Side-chain changes in a minibinder against a streptococcal DUF2004 protein

The target, a DUF2004 domain-containing protein from Streptococcus: MIESKFGELEFDFGYYTKLEVNLFSQSQIVPVDFSAYYENDGITEQQESVYSQFLEEKDKQLEKLQALLIAEFGIESKQRFSLSELYIERTGELAFLFDDSENPDEGIVVQLLPKVLITSQSVYL

The starting minibinder, 67 residues long: GINVKAAVKRYSDHDEIVKLTIDELFVVINAIKDSILTDPTLTPADLIAYKHVYKKAKKLYKRRLAQ

Modelled complex:
């Protein structure tokens, strides 16, 4: 466990905190995984910067995420996808991981920062 | 024990990891975690692969426990 500007972070092959997310008019609390390998790695400046940027623009970024899901997968996105976590790579890529009810063993990723990328979890992770 | 490097290589393949049972997923998860703590030969590339398989195995394990 470490202290950060985002509070205390728990370590389990990554540093974890929680975030309240409103998506498709539904609020939920999800884990945020700051990727790391060893307990003394800490979080990187790039991870801090991208998460700070996201938090400053949270509502706008979540509206963008909804629009991307609808554009790529259709209006049934609300029923199809379930947000499982935010995932932040050590180099400062911030992405949303979704469970997929149509492909429950797979799931998708929508990276929002620094640029948009939509792919499967098996490719991204 | 199991050969963790070989298991990680095999279960990087999506078609292989989804075949694992709850018990086998549990074994893989704990073997990876133990290997990270005890194996001094792990390279940065090994750690990347280990984390990818670890996260995927934990997600599958949690999902199947909830079913």
């Amino acid at each position: 466990m470490i202290e950060s500007k985002f509070g205390e972070l728990e370590f389990d092959f990554g540093y974890y905190t929680k975030l309240e997310v409103n998506l498709f008019s539904q609020s939920q609390i999800v884990p945020v995984d700051f990727s790391a390998y060893y307990e003394n790695d800490g979080i990187t400046e790039q991870q801090e910067s991208v998460y700070s940027q996201f938090l400053e623009e949270k509502d706008k970024q979540l509206e963008k995420l909804q629009a991307l899901l609808i554009a790529e997968f259709g209006i049934e996105s609300k029923q199809r996808f379930s947000l499982s976590e935010l995932y932040i790579e050590r180099t400062g890529e911030l992405a949303f991981l979704f469970d997929d009810s149509e492909n429950p063993d797979e799931g998708i990723v929508v990276q929002l920062l620094p640029k948009v990328l939509i792919t499967s979890q098996s490719v991204y992770l | 024990g199991i050969n963790v490097k070989a298991a990680v290589k095999r279960y990087s393949d999506h078609d292989e990891i989804v075949k694992l049972t709850i018990d086998e997923l549990f074994v893989v998860i704990n073997a990876i975690k133990d290997s990270i703590l005890t194996d001094p030969t792990l390279t940065p590339a090994d750690l990347i692969a280990y984390k990818h398989v670890y996260k995927k195995a934990k997600k599958l394990y949690k999902r199947r426990l909830a079913q």

The site combined aromatic and acidic surfaces. Target loops presented F13, Y37 and Y38, while D12, D33, E85, D99 and D105 supplied negative charge. The binder met them mainly with helix 4, which was rich in lysine and arginine, with support from helices 2 and 3.

All structures and binding effects described here were computed, not measured. Each mutant was made from the best design so far, called the incumbent, and was compared with it.

1. The binder with Y54R, in helix 4, was a weaker predicted hit than the incumbent, which was still the starting design. Binder Y54 had hydrogen-bonded to target D12 and rested against F13. The mutant could not be placed reliably, but a reasonable inference is that arginine, although suited to an aspartate, could not replace the ring against F13. Y54 stayed.

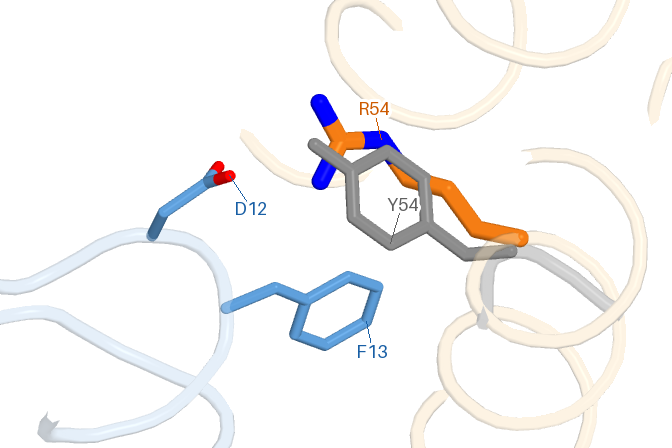
Y54R laid onto the earlier design's pose, with the old side chain in gray, the new one in orange, and target D12 and F13 in blue. Only one of the repeated predictions is pictured each time, with dashes for its possible hydrogen bonds; some don't hold up in repeat predictions, and the text doesn't count them.

2. With K55W, also in helix 4, the modelled interaction suffered. The lysine had formed salt bridges with target D33 and E85 and lain against Y87. No trustworthy pose emerged for the mutant. A bulky, neutral indole probably left those carboxylates without their partner, and K55 was kept.

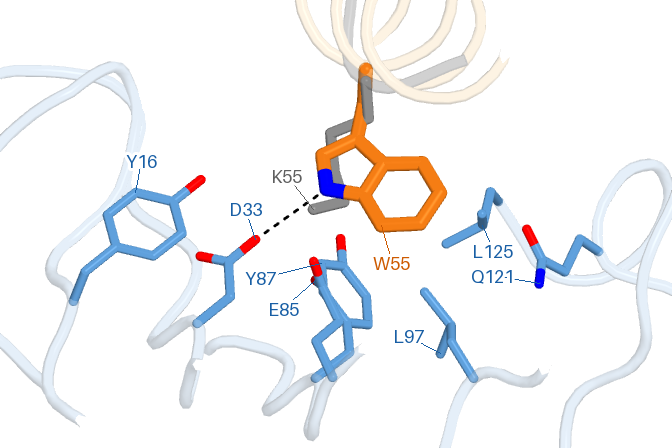
K55W among target residues including D33, E85 and Y87.

3. The binder bearing V18Y, in helix 2, was predicted to underperform the incumbent. The compact valine had sat against target D105. Tyrosine may have been too large for that space, although the mutant's placement was too uncertain to show a clash. The mutation was dropped.

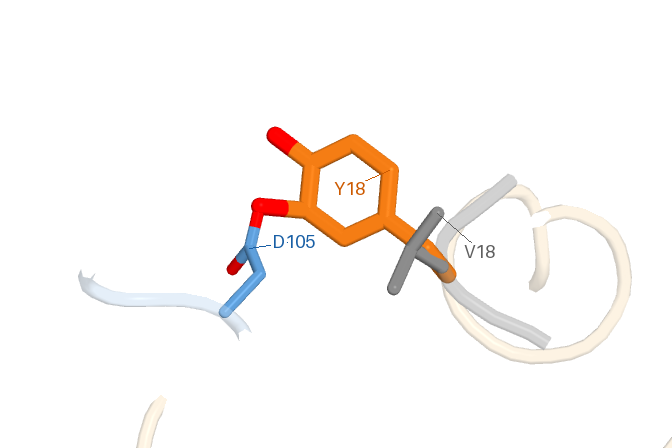
V18Y beside target D105.

4. K33M, in helix 3, gave a predicted hit comparable to the incumbent. The salt bridge to target D12 disappeared, and methionine met Y37 and Y38 in a shifted pose. Binder F26 and I29 reached target F13, and binder L37 reached Y38, while binder I36 left F13 and binder L47 left both tyrosines. Gains and losses apparently cancelled, and K33 remained.

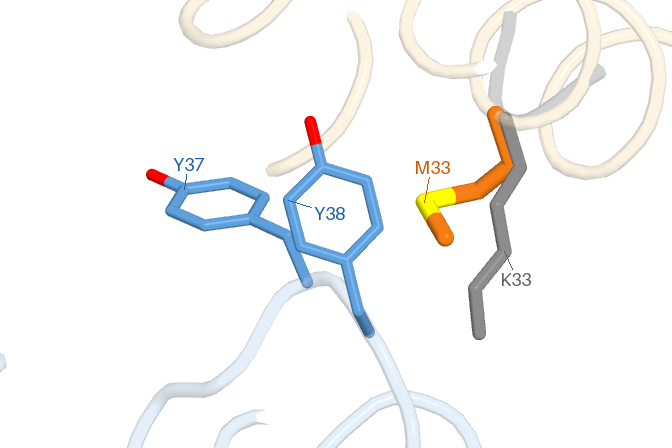
K33M with target Y37 and Y38, the old binder laid onto the new pose.

5. The computed interaction between the target and the L47F mutant suffered. This helix 4 leucine had nestled against target Y37 and Y38, and its replacement left the binding mode unresolved. Aromatic neighbours do not necessarily call for another ring, and the larger, more rigid phenylalanine may have fitted them less well. L47 was retained.

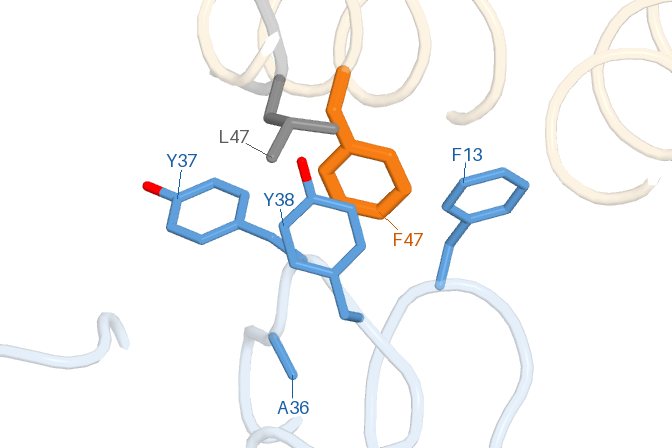
L47F near target F13, A36, Y37 and Y38.

6. The binder bearing K56Q, in helix 4, performed like the incumbent in the predictions. Lysine had only grazed target E106 and S122, whereas glutamine hydrogen-bonded to the backbone of Q121. A peripheral hydrogen bond competes with water, which may be why it added little. The mutation was not adopted.

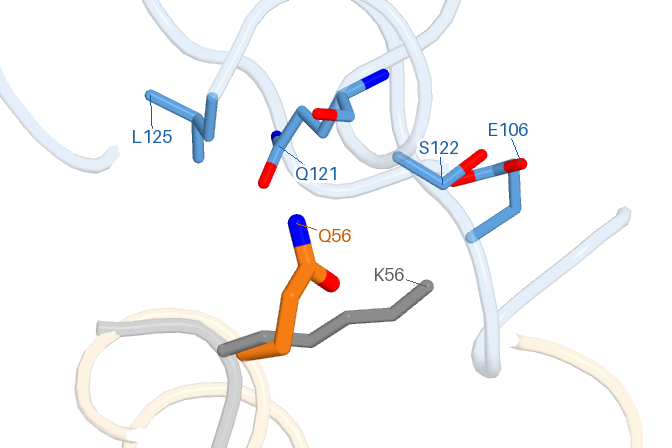
K56Q with target E106, Q121, S122 and L125.

7. With I32T, in helix 3, the binder was a weaker predicted hit than the incumbent. Isoleucine had made only glancing contact with target F13, and the mutant had no dependable pose, so the contacts did not explain the loss. A smaller, polar residue might have disturbed the binder's own packing. I32 stayed.

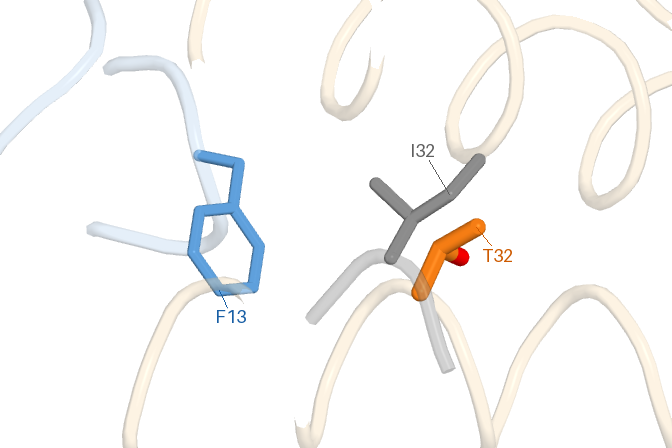
I32T beside target F13.

8. The predicted interaction was essentially unaffected by R63D, in helix 4. Arginine had paired with target D99 and engaged P104 through packing and a backbone hydrogen bond; aspartate found no lasting partner. Binder H14, V18 and H52 also lost contacts with target E106, D105 and L125, respectively. The contacts did not explain why this charge reversal was tolerated. R63 was kept.

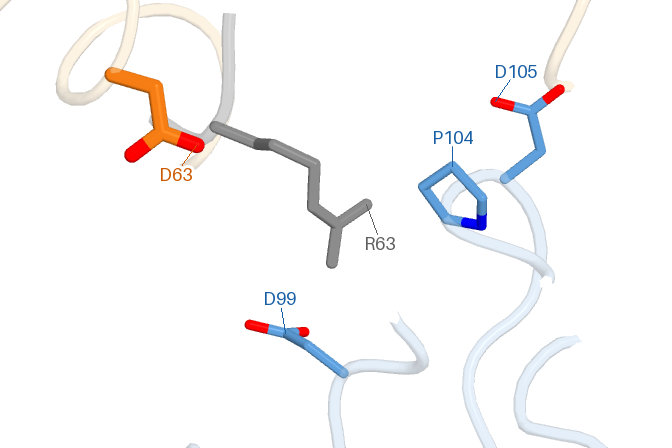
R63D with target D99, P104 and D105.

9. The binder bearing K59R, in helix 4, was predicted to outperform the incumbent. Lysine had bonded to target S84 and D99; arginine instead formed salt bridges with D33 and E85 and lay against L97 and L125. Its longer reach and broad guanidinium group plausibly suited the acidic pair, though the whole pose also moved. Binder I48 met target Y37, and binder K51 and K55 gained hydrogen bonds to target S35 and the F13 backbone, respectively. Binder H14, I36 and L47 lost their respective contacts with target E106, Y38 and Y37. K59R was carried forward.

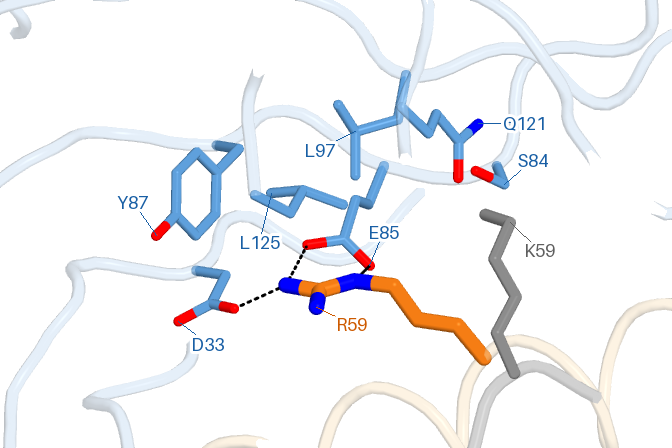
K59R among target residues including D33, S84, E85, L97 and L125.

10. Adding I36L, in helix 3, gave a stronger predicted hit than the incumbent. Both side chains touched target F13, so the contacts alone did not account for the gain. Leucine branches farther from the backbone and generally favors helices more than isoleucine does, and either property could have helped. The incumbent now carried I36L and K59R.

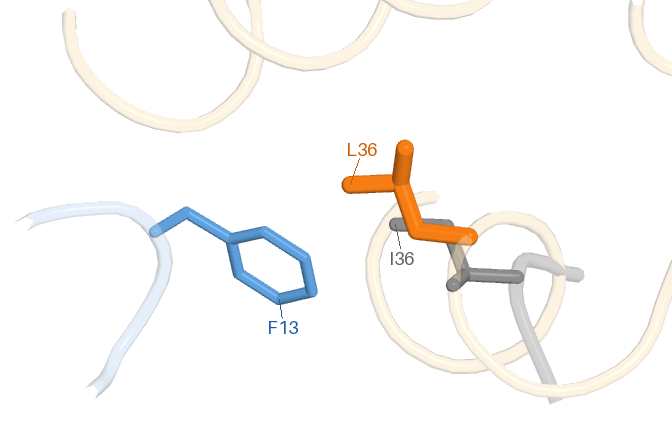
I36L beside target F13.

11. With K51V, in helix 4, the modelled interaction benefited greatly. In the incumbent, lysine had lain against target F13 and Y37 without a salt bridge. Valine kept both aromatic partners, and binder L47 regained its contact with Y37. A short nonpolar side chain probably avoided the cost of partly burying a charge and let the helix settle against the rings. K51V joined the incumbent.

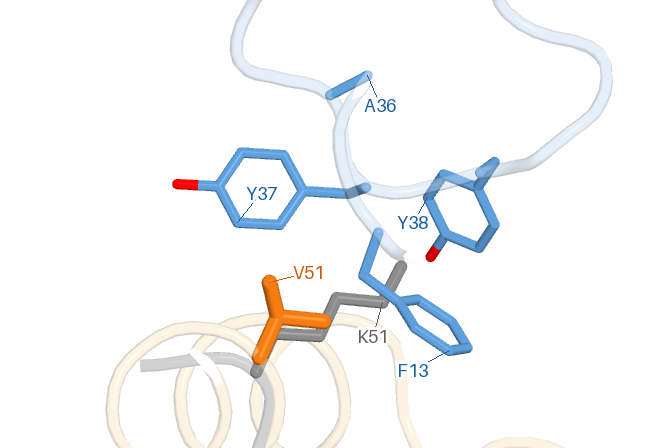
K51V with target F13, A36, Y37 and Y38.

12. The binder bearing P44V, early in helix 4, was predicted to perform like the incumbent. Proline and valine each just brushed target Y38, suggesting that the position lay too far out for this exchange to matter. P44 stayed.

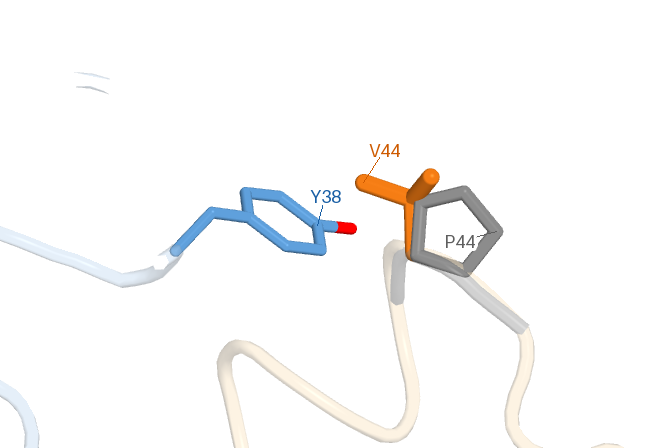
P44V near target Y38.

13. I48R, in helix 4, produced a computed hit comparable to the incumbent. Arginine leaned on target Y37 as isoleucine had, and formed no salt bridge. Its methylene groups or flat guanidinium could presumably cover the ring about as well. The mutation was set aside.

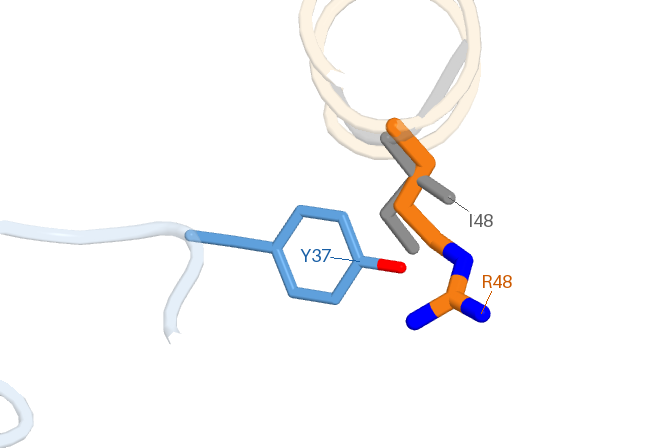
I48R beside target Y37.

14. The predicted interaction between the target and the I48M mutant was little changed. Methionine also preserved the contact with target Y37. Since branched, charged and flexible nonpolar side chains fared alike, this position seemed undemanding about shape. I48 remained.

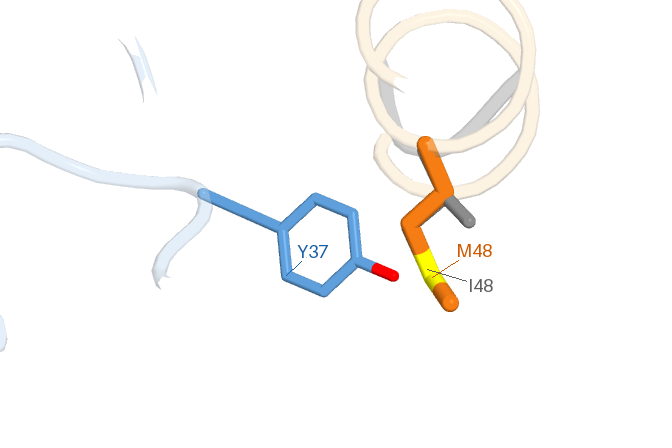
I48M beside target Y37.

15. The binder bearing K56S, in helix 4, roughly matched the incumbent's predicted performance. Lysine had skimmed target S122, and serine made no persistent contact. Binder R59 gained packing against target E85, with no evident benefit. The incumbent was unchanged.

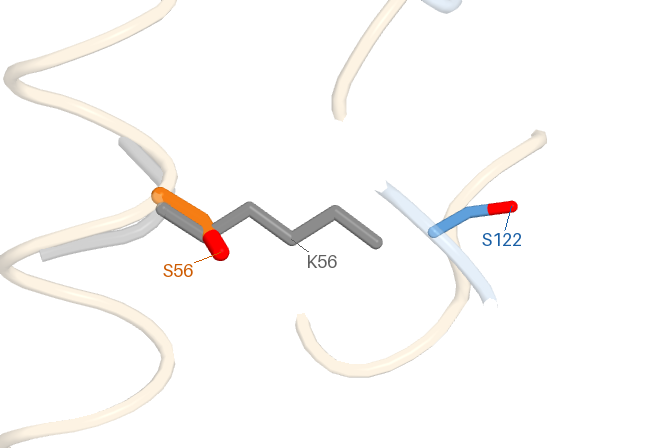
K56S near target S122.

16. With K56T, the binder was a comparable predicted hit to the incumbent. Threonine gave up the faint contact with target S122 and established no other. Together with the glutamine and serine mutants, this implied that binder position 56 contributed little to the interface. K56 was kept.

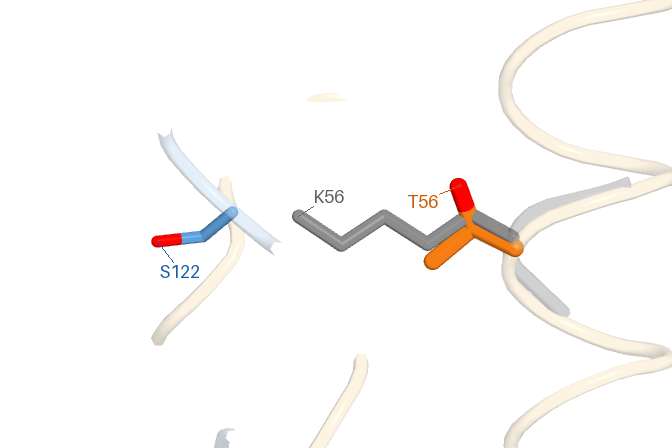
K56T near target S122.

17. The computed interaction was about the same with D34A, in helix 3. Neither aspartate nor alanine engaged the target consistently. Removing a negative charge can help against an acidic surface, but this one was probably too remote to matter. The mutation was not taken up.

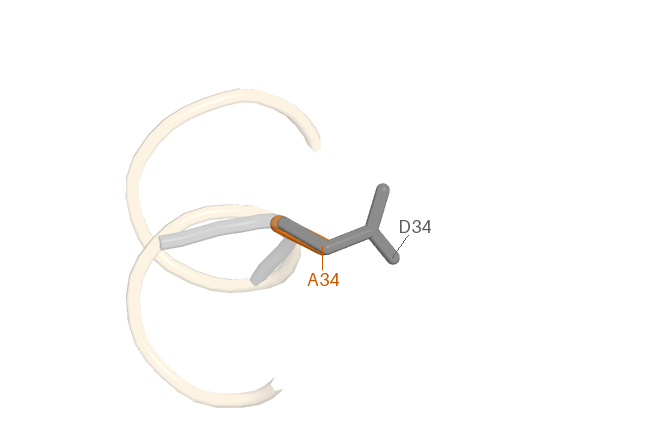
D34A, with no target residue close enough to be drawn.

18. The binder bearing R59W, in helix 4, was predicted to underperform the incumbent by a wide margin. Tryptophan still touched target L97 and L125, added packing against E85 and Y87, and hydrogen-bonded to E85, but the salt bridges to D33 and E85 were gone. Binder K56 picked up target L125, while binder K55 lost its packing against F13 and binder R63 its bond to the E106 backbone. Extra surface contact apparently could not replace positive charge at this acidic pair. R59 stayed.

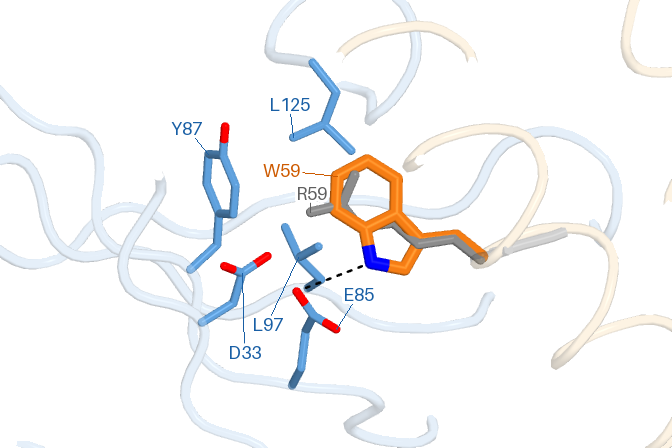
R59W with target D33, E85, Y87, L97 and L125.

The best design overall combined I36L, K51V and K59R, and its predicted binding ranked far above that of the start, with a confidently modelled interface.

Its sequence: GINVKAAVKRYSDHDEIVKLTIDELFVVINAIKDSLLTDPTLTPADLIAYVHVYKKAKRLYKRRLAQ

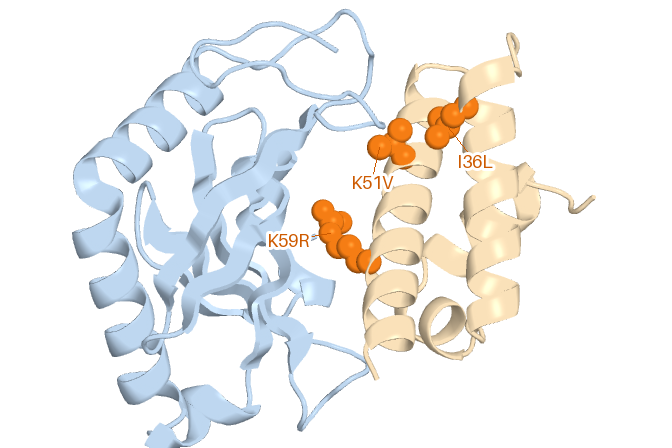
The whole final complex, with the target in pale blue, the binder in pale orange, and the side chains that differ from the start as orange spheres.

The predictions favored a binder that met each part of the site with a different chemistry. Against target F13, Y37 and Y38, they favored aliphatic side chains of modest size: leucine at binder positions 36 and 47, and especially valine in place of lysine at 51. At binder position 54 they preferred tyrosine, which reached both target F13 and D12. Against the acidic strand residues D33 and E85, they favored positive charge, with lysine at binder position 55 and arginine at 59.

The predictions argued against tryptophan at binder positions 55 and 59, against the larger rings tried at 18 and 47, and against exchanging Y54 for arginine or I32 for threonine. Binder positions 34, 44, 48 and 56 accepted the substitutions tried. So did 33 and 63, despite their salt bridges, although both were tested only before K59R moved the pose. On this evidence, a binder is expected to do best with compact nonpolar residues on the target's aromatic loops and long basic residues reaching its acidic strands.